The target was the flagellar hook-basal body complex protein FliE, from Oscillospiraceae.

Target sequence: MLINEITPLSPLWETEKPEAKTETGFESMFGGIFKSAIDNVKETDAQKTQLQYLMATGQLDNPAELTLASSKYEMSVNLLVQLRNKAVEAYNEIMRISL

Starting minibinder sequence: SSEERRAELRERIRTAKTLEEELIARRQLLREILSDPDFDPTEARQLLRAIPELPKEIAESATSPEEIEDGIQYMALQVDLKKELKEAEAEQNQ

Structure prediction before any mutation:
């Protein structure tokens, strides 16, 4: 009932609105994929919060549902952080920053 | 005129209250400079380098999805500006 829908992770180049001027692009990596990852964090957070409410009010029949929702939330955050780390790596390579 | 627009954009950079305002104004100023085929490459490069670490630092220090998205967007902006400068420099060498 309360398990969040897992938003499929789309390939970066399909979720962005491509522009003809882009070589290999920071923009082509980051358009829709980051929006999807952000939305997924928000969705899993909302569902975890709802199950926490049900637990606190004695309405949750199976406590494992909250554990699963918490795991999905943590996974969604980990994915967003991994995308951020890849973005920072790409940024450094493109900018050739020694700092 | 171009000089009037540049002066206005430099003022926006000086008076910016947020990183977002500053980066937007820097992008606009750089594009205005690059529209002149005789632009000074030194000034354009200096403008691009002024805050190269800050978008990355914002992304790395972010504690919320919104802050991470902001940092990512600011990094994308800087990459776009570098690409535009590189293309304009190539045209200027003709």
């Amino acid at each position: 009932m309360l398990i969040n829908e897992i938003t499929p992770l789309s390939p970066l180049w399909e979720t962005e609105k491509p522009e003809a001027k882009t070589e290999t692009g920071f923009e082509s990596m980051f358009g829709g994929i980051f929006k999807s990852a952000i939305d997924n964090v928000k969705e899993t957070d909302a569902q975890k919060t709802q199950l926490q409410y049900l637990m606190a009010t004695g309405q949750l029949d199976n406590p494992a549902e909250l554990t699963l929702a918490s795991s999905k939330y943590e996974m969604s955050v980990n994915l967003l952080v991994q995308l951020r780390n890849k973005a920072v790596e790409a940024y450094n390579e493109i900018m050739r920053i020694s700092l | 005129s171009s000089e009037e627009r540049r002066a206005e954009l430099r003022e926006r950079i000086r008076t910016a209250k947020t990183l977002e305002e500053e980066l937007i104004a820097r992008r606009q100023l750089l594009r205005e400079i690059l529209s002149d085929p005789d632009f000074d490459p030194t000034e354009a490069r200096q403008l691009l380098r002024a805050i190269p670490e800050l978008p990355k630092e914002i992304a790395e220090s972010a504690t919320s999805p919104e802050e991470i998205e902001d940092g990512i967007q600011y990094m994308a902006l800087q990459v776009d500006l570098k690409k535009e400068l590189k293309e304009a420099e190539a045209e200027q060498n003709q």

All structures and binding effects here were computed rather than measured, and they could be mistaken.

The first mutant of the binder was E60→A + I68→L + M75→A. E60 had hydrogen-bonded through its backbone to the target's R84 and touched its V88, I68 had rested on target L80 and R84, and M75 had lain against target F26, A87, V88 and Y91. The change was predicted to hurt binding severely. No reliable complex emerged. Stripping methionine from a hydrophobic patch was a plausible cause, but the swaps were not separated.

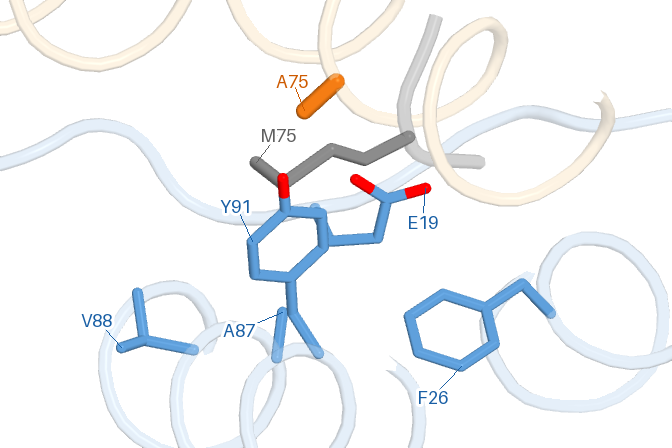
M75→A, with the old side chain in gray, the new one in orange, and target E19, F26, A87, V88 and Y91 in blue. Here and below, any dashes link polar atoms that lie close in one sampled model; the text follows the consensus of the predictions, so the two can differ.

In E60→L + A76→K + Q78→A, E60 was replaced again, along with A76, which had touched the target's F26, and Q78, which had met its Y91 and M95. Given these swaps, the model expected improved binding, and the mutant became the current lead. In a shifted pose, L60 lay against target R84 and V88, K76 stayed on F26, and A78 retained only Y91. Binder K82 lost a hydrogen bond to the backbone of target M95. Leucine may have suited valine and the hydrocarbon stem of arginine better than glutamate did, though the credit belonged to the whole set.

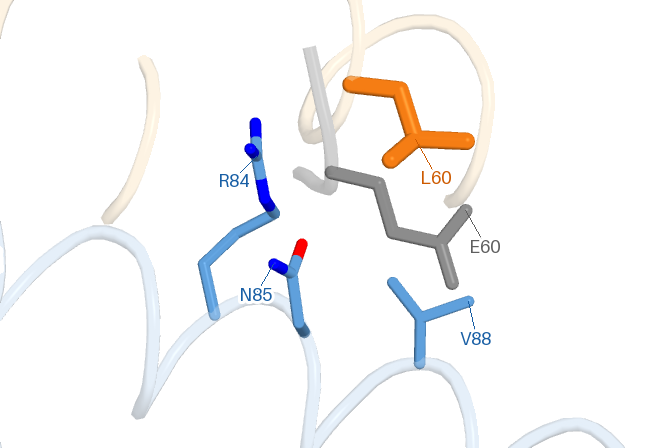
E60→L near target R84, N85 and V88, with the old binder laid onto the new pose.

Q28→H + K76→L + A78→L altered a residue with no stable target contact and those touching target F26 and Y91. The model's output was impaired binding. L76 met the target's F26 and E27, L78 stayed on its Y91, and the shifted binder gained a salt bridge from R31 to target E16. Leucine may have been a poorer neighbor than lysine for acidic E27, but the contacts gave no clear explanation.

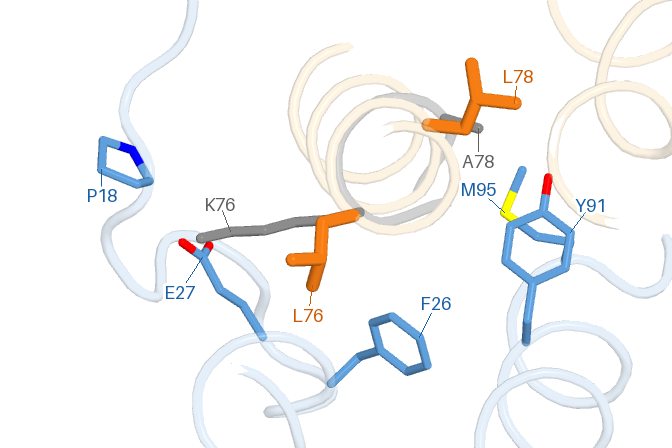
K76→L and A78→L with target P18, F26, E27, Y91 and M95.

I51→V shortened a side chain that had only grazed the target's Y91. Its effect on binding was evaluated, and the predicted call was neutral. Valine grazed the same ring, so the lost methyl group probably mattered little. A salt bridge also appeared between binder K76 and target E27, but the swap was not kept.

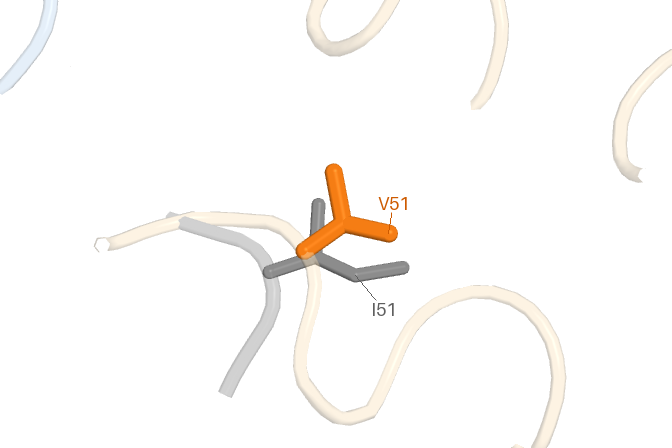
I51→V, with no target residue close enough to be drawn.

M75→G removed the side chain that, in the current lead, lay against target F26, V88 and Y91. This change was predicted to hurt binding. Glycine made only glancing contact with the two rings. As a lone swap, it showed that this position mattered, probably because methionine filled hydrophobic space and supported its helix better than flexible glycine.

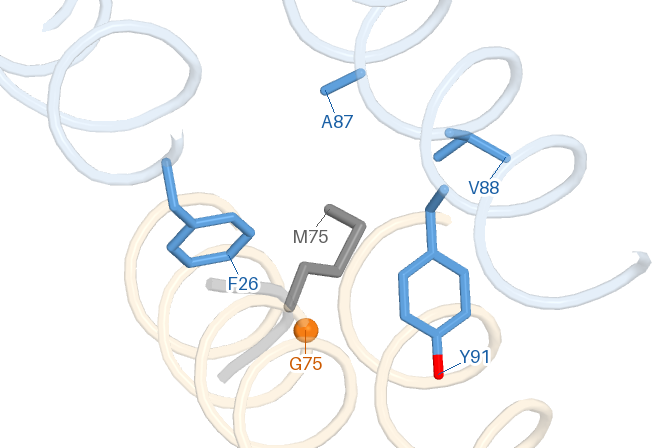
M75→G with target F26, A87, V88 and Y91.

L60→T + I68→V + E69→D shrank the residues resting on the target's R84 and V88, its L80 and R84, and its I38, respectively. The model expected essentially unaltered binding, and the current lead stayed. V68 and D69 kept their partners, while T60 hardly reached its own. These sites seemed to tolerate modest trimming.

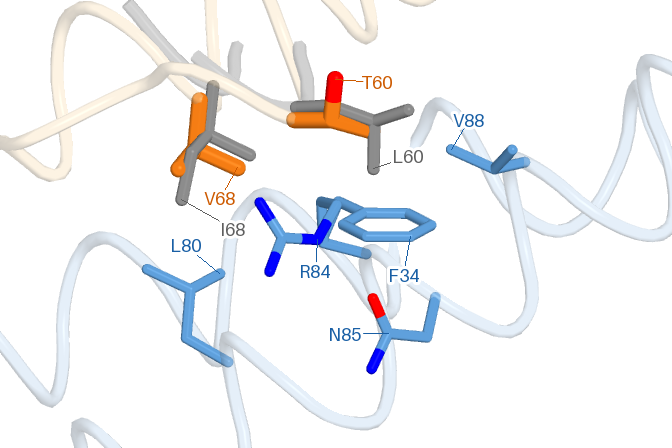
I68→V and L60→T with target F34, L80, R84, N85 and V88.

E69→V + M75→P + D80→G replaced the contact with target I38, the methionine on target F26, V88 and Y91, and an aspartate close to the like charge of target E27. The model returned greatly impaired binding. It could not place the binder with confidence. Proline lacks a backbone hydrogen-bond donor and glycine favors disorder, so together they may have disrupted the fourth helix, outweighing any relief of charge repulsion.

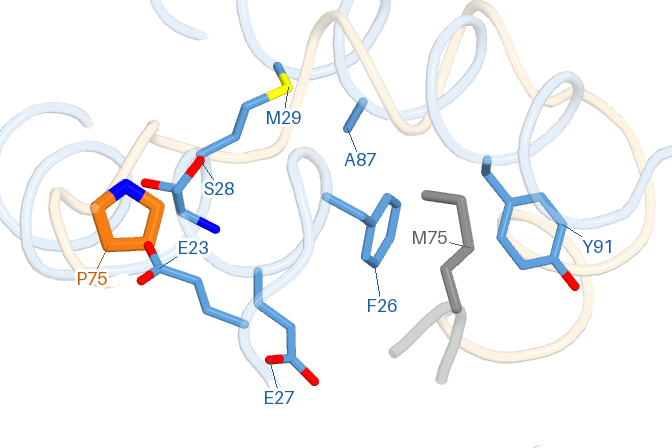
M75→P, laid onto the earlier design's pose, with target E23, F26, E27, S28, M29, A87 and Y91.

L48→Y + I51→G + M75→N changed a leucine touching the target's L99, the isoleucine skimming its Y91, and the same methionine. The predicted call on binding was strongly unfavorable. No dependable pose was found. Short, polar asparagine was probably a poor match for the hydrophobic patch, although the swaps in the third helix could also have contributed.

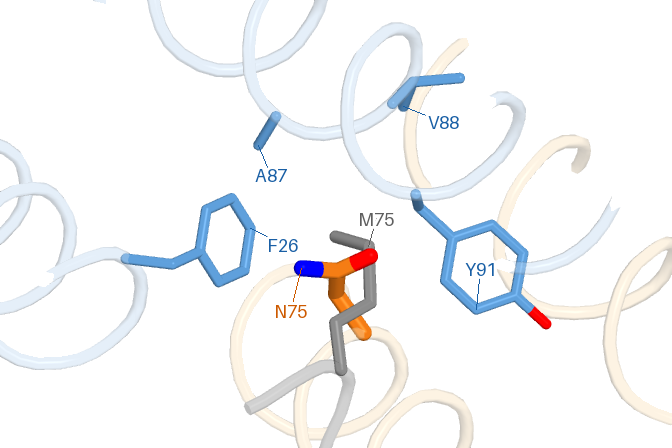
M75→N with target F26, A87, V88 and Y91.

P52→A replaced a proline in the third helix that had touched target M95 and made a backbone hydrogen bond to target Y91. The change was predicted to help binding, and it joined the current lead. Alanine kept the hydrogen bond but lost the M95 contact, and binder D80 no longer sat near target E27. Easing that repulsion or relaxing the helix might have accounted for the gain.

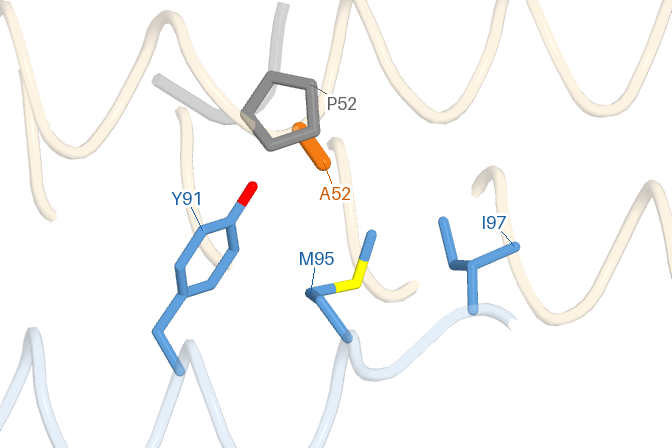
P52→A with target Y91, M95 and I97.

E21→Q removed a charge from the second helix, at a site with no lasting target contact. Given this swap, the model expected about the same binding. Glutamine also stayed clear of the target, which probably explained the indifference, and it was not adopted.

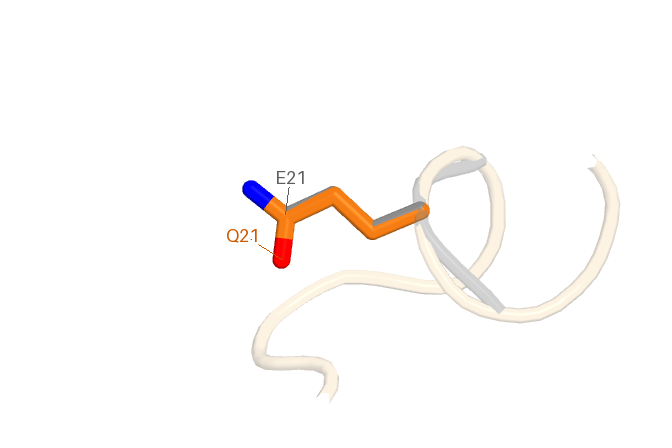
E21→Q, with the old binder laid onto the new pose and no target residue near enough to draw.

In K56→S + A59→D + I68→L, K56 had touched target V88 and hydrogen-bonded to N92, A59 had nestled against target R84 with a backbone hydrogen bond, and I68 had rested on target L80 and R84. The computed result was severely impaired binding. The complex had no trustworthy arrangement. Serine probably lacked lysine's reach, and aspartate may have crowded a snug site despite the opposite charge nearby. I68→L had now featured in two such mutants, but never alone.

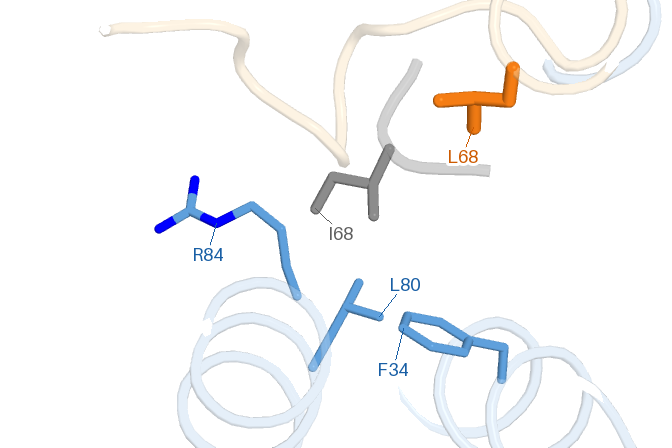
I68→L, laid onto the earlier design's pose, with target F34, L80 and R84.

I72→L + A78→I + D80→A changed the residues on the target's F30 and F34 and on its Y91, plus an aspartate now without a steady partner. The prediction for binding came out neutral, leaving the current lead in place. The pose moved, with L72 keeping only target F34, I78 staying on Y91, and A80 making no stable contact. Position 78 apparently had room for more bulk, with no evident reward.

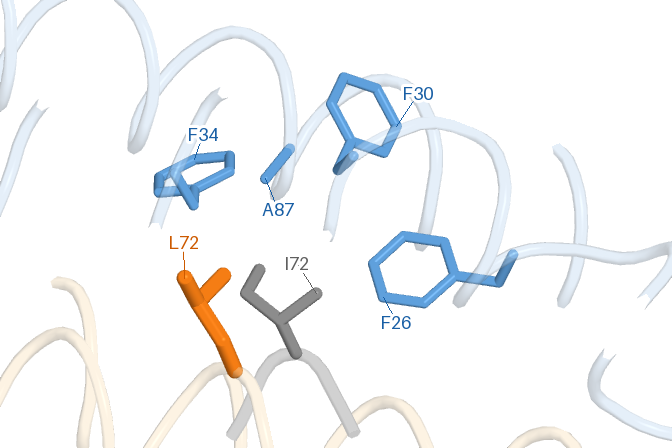
I72→L with target F26, F30, F34 and A87.

E3→P + E21→D + K82→V combined two sites away from the interface with a lysine that had touched target M95 and hydrogen-bonded to the backbone of I94 and R96. The change was predicted to help binding, and all three swaps entered the current lead. P3 and D21 made no steady contact, while V82 kept M95 without the hydrogen bonds. As the pose shifted, binder R49 bonded to the backbone of target L99, A52 met target M95, and K86 met target S98. Binder P55 left target Y91, and V79 left target I94. A compact side chain at 82 may have let the target's tail settle differently, though no mutant isolated that swap.

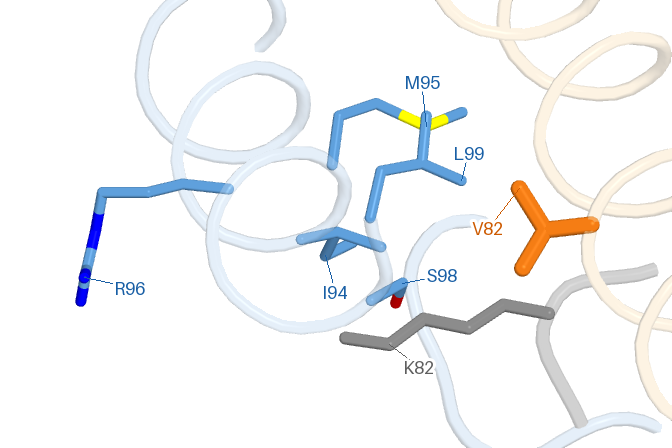
K82→V with target I94, M95, R96, S98 and L99.

V82→T put a hydroxyl in place of a methyl on the residue touching target M95. The model expected little difference in binding, so valine stayed. Threonine touched target M95, S98 and L99 in a shifted pose, while binder A52 lost M95. The similar shapes suggested that size mattered more here than strict hydrophobicity.

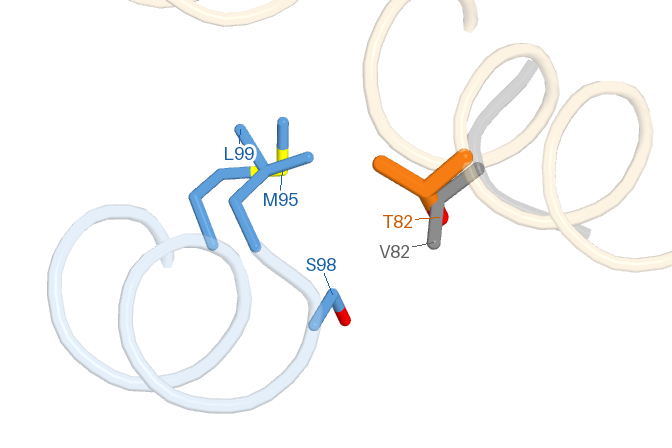
V82→T with target M95, S98 and L99.

F39→L + P65→L + I68→W changed a loop residue with no steady contact, the proline against target I38, V41 and L80, and the isoleucine on target L80 and R84. The model's output was much poorer binding. L65 now met target V41 and K42, and W68 exchanged target R84 for V81. Binder V79 gained target F26, but the salt bridge from binder E66 to target K42 broke. The bulkier residues may have pushed this end of the fourth helix out of position.

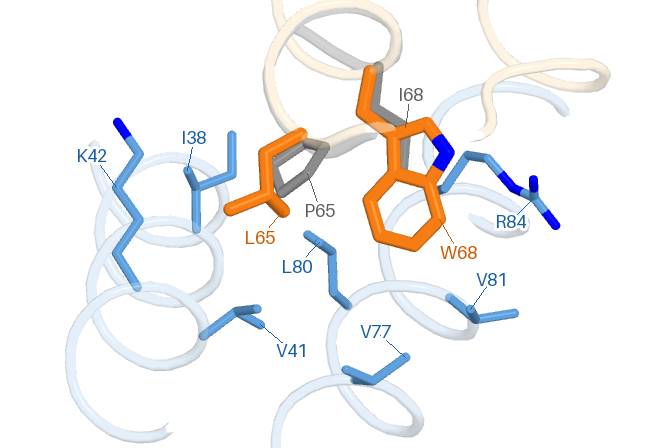
P65→L and I68→W with target I38, V41, K42, V77, L80, V81 and R84.

R49→Y + K56→F + P65→I replaced the arginine bonded to target L99, the lysine spanning target V88, Y91 and N92, and the same proline. The computed call on binding was strongly unfavorable. Y49 and I65 kept their predecessors' contacts, but F56 retained only target V88, the pose moved, and binder E66 again parted from target K42. Phenylalanine could not supply lysine's hydrogen bond, and both replacements of P65 had coincided with the broken salt bridge, hinting that proline helped position its neighbor.

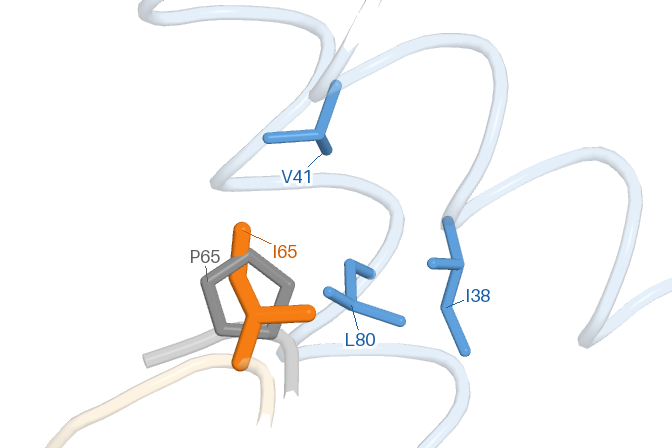
P65→I with target I38, V41 and L80.

R49→E + K56→L + M75→P revisited the contacts with the target's L99, with its V88, Y91 and N92, and with its F26, V88 and Y91. The change was predicted to hurt binding greatly. No convincing complex formed. Likely contributors included proline within a helix, the loss of the hydrogen-bonding group at 56, and a negative charge near the target's terminal carboxylate.

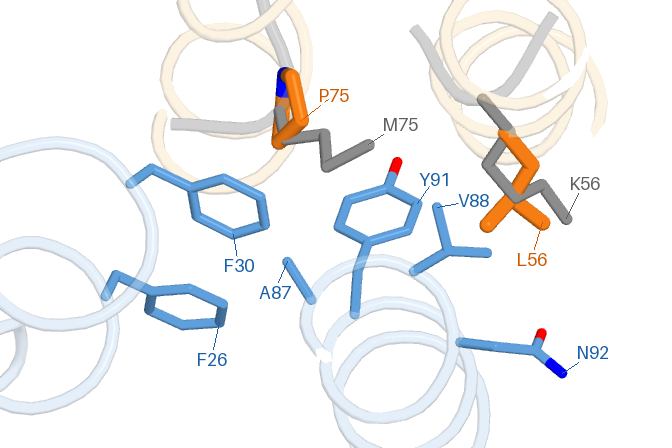
M75→P and K56→L with target F26, F30, A87, V88, Y91 and N92.

K86→N shortened the lysine that had touched target S98. Given this swap, the model expected roughly unaltered binding, and lysine was retained. The pose shifted and asparagine found no stable partner, suggesting that this peripheral contact was dispensable.

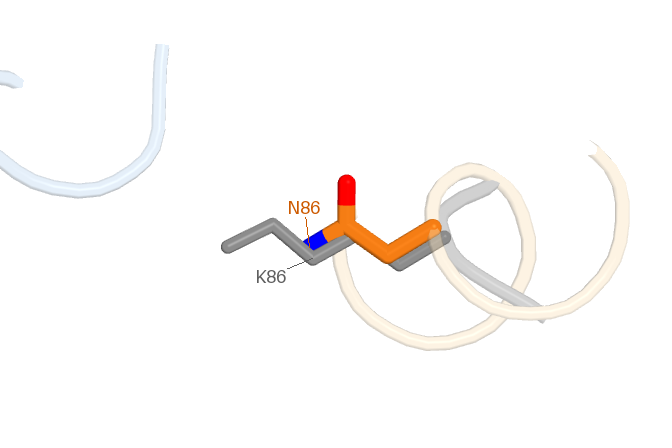
K86→N, with the old binder laid onto the new pose and no target residue within drawing range.

L48→M exchanged the leucine on target L99 for a more flexible hydrophobic residue. The model reported practically unchanged binding, and the swap was not kept. Methionine held the same contact, while in a shifted pose binder V79 regained target I94 and K86 lost target S98. Either side chain seemed adequate here.

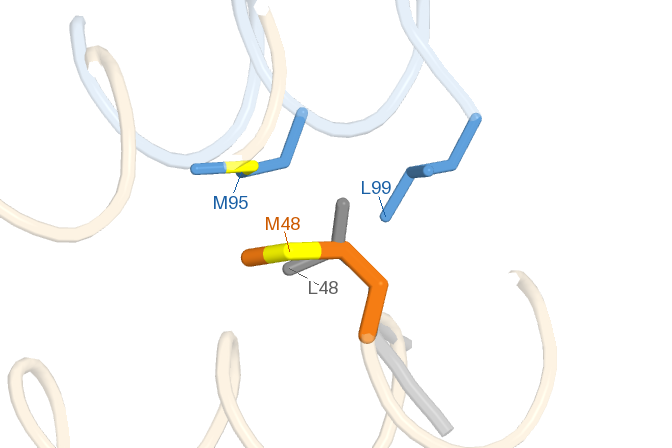
L48→M with target M95 and L99.

The best design overall carried E3→P + E21→D + P52→A + E60→L + A76→K + Q78→A + K82→V. It was predicted to bind far better than the starting binder, with a confidently modelled interface.

Final sequence: SSPERRAELRERIRTAKTLEDELIARRQLLREILSDPDFDPTEARQLLRAIAELPKEIALSATSPEEIEDGIQYMKLAVDLVKELKEAEAEQNQ

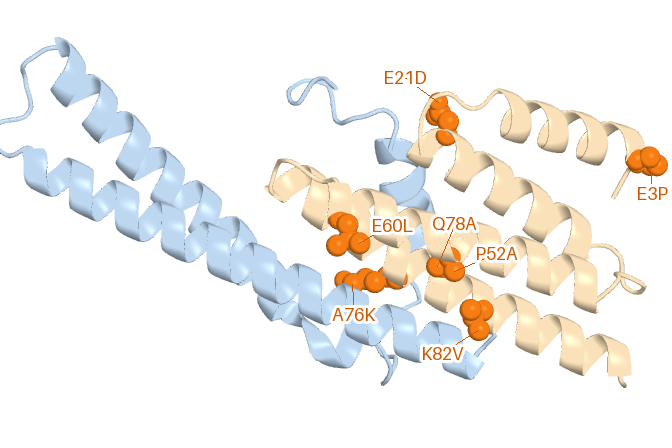
The whole final complex, with the target in pale blue, the binder in pale orange, and side chains that differ from the start as orange spheres.

The predictions favored a binder whose third and fourth helices covered the target's hydrophobic surface. The clearest need was a long nonpolar side chain at binder position 75, against target F26, V88 and Y91. Around it, the favored design placed aliphatic residues at 60, 68 and 72, on target V88, L80 and F34, and a small A59 against target R84. It also kept K56, whose stem and amine could serve target V88 and N92, and P65 against target I38, V41 and L80, although these two and A59 were only tested in combinations. Alanine was preferred to proline at 52, and compact valine or threonine suited 82, beside target M95. At the edges, binder R27, E66 and K76 formed salt bridges with target E16, K42 and E27, and R49 held the backbone of target L99.

Conservative swaps at binder positions 21, 48, 51 and 86 made little predicted difference. The predictions argued most directly against removing the side chain at 75 and, less certainly, against proline or a small polar residue there, replacing K56, or adding bulk at 65 and 68.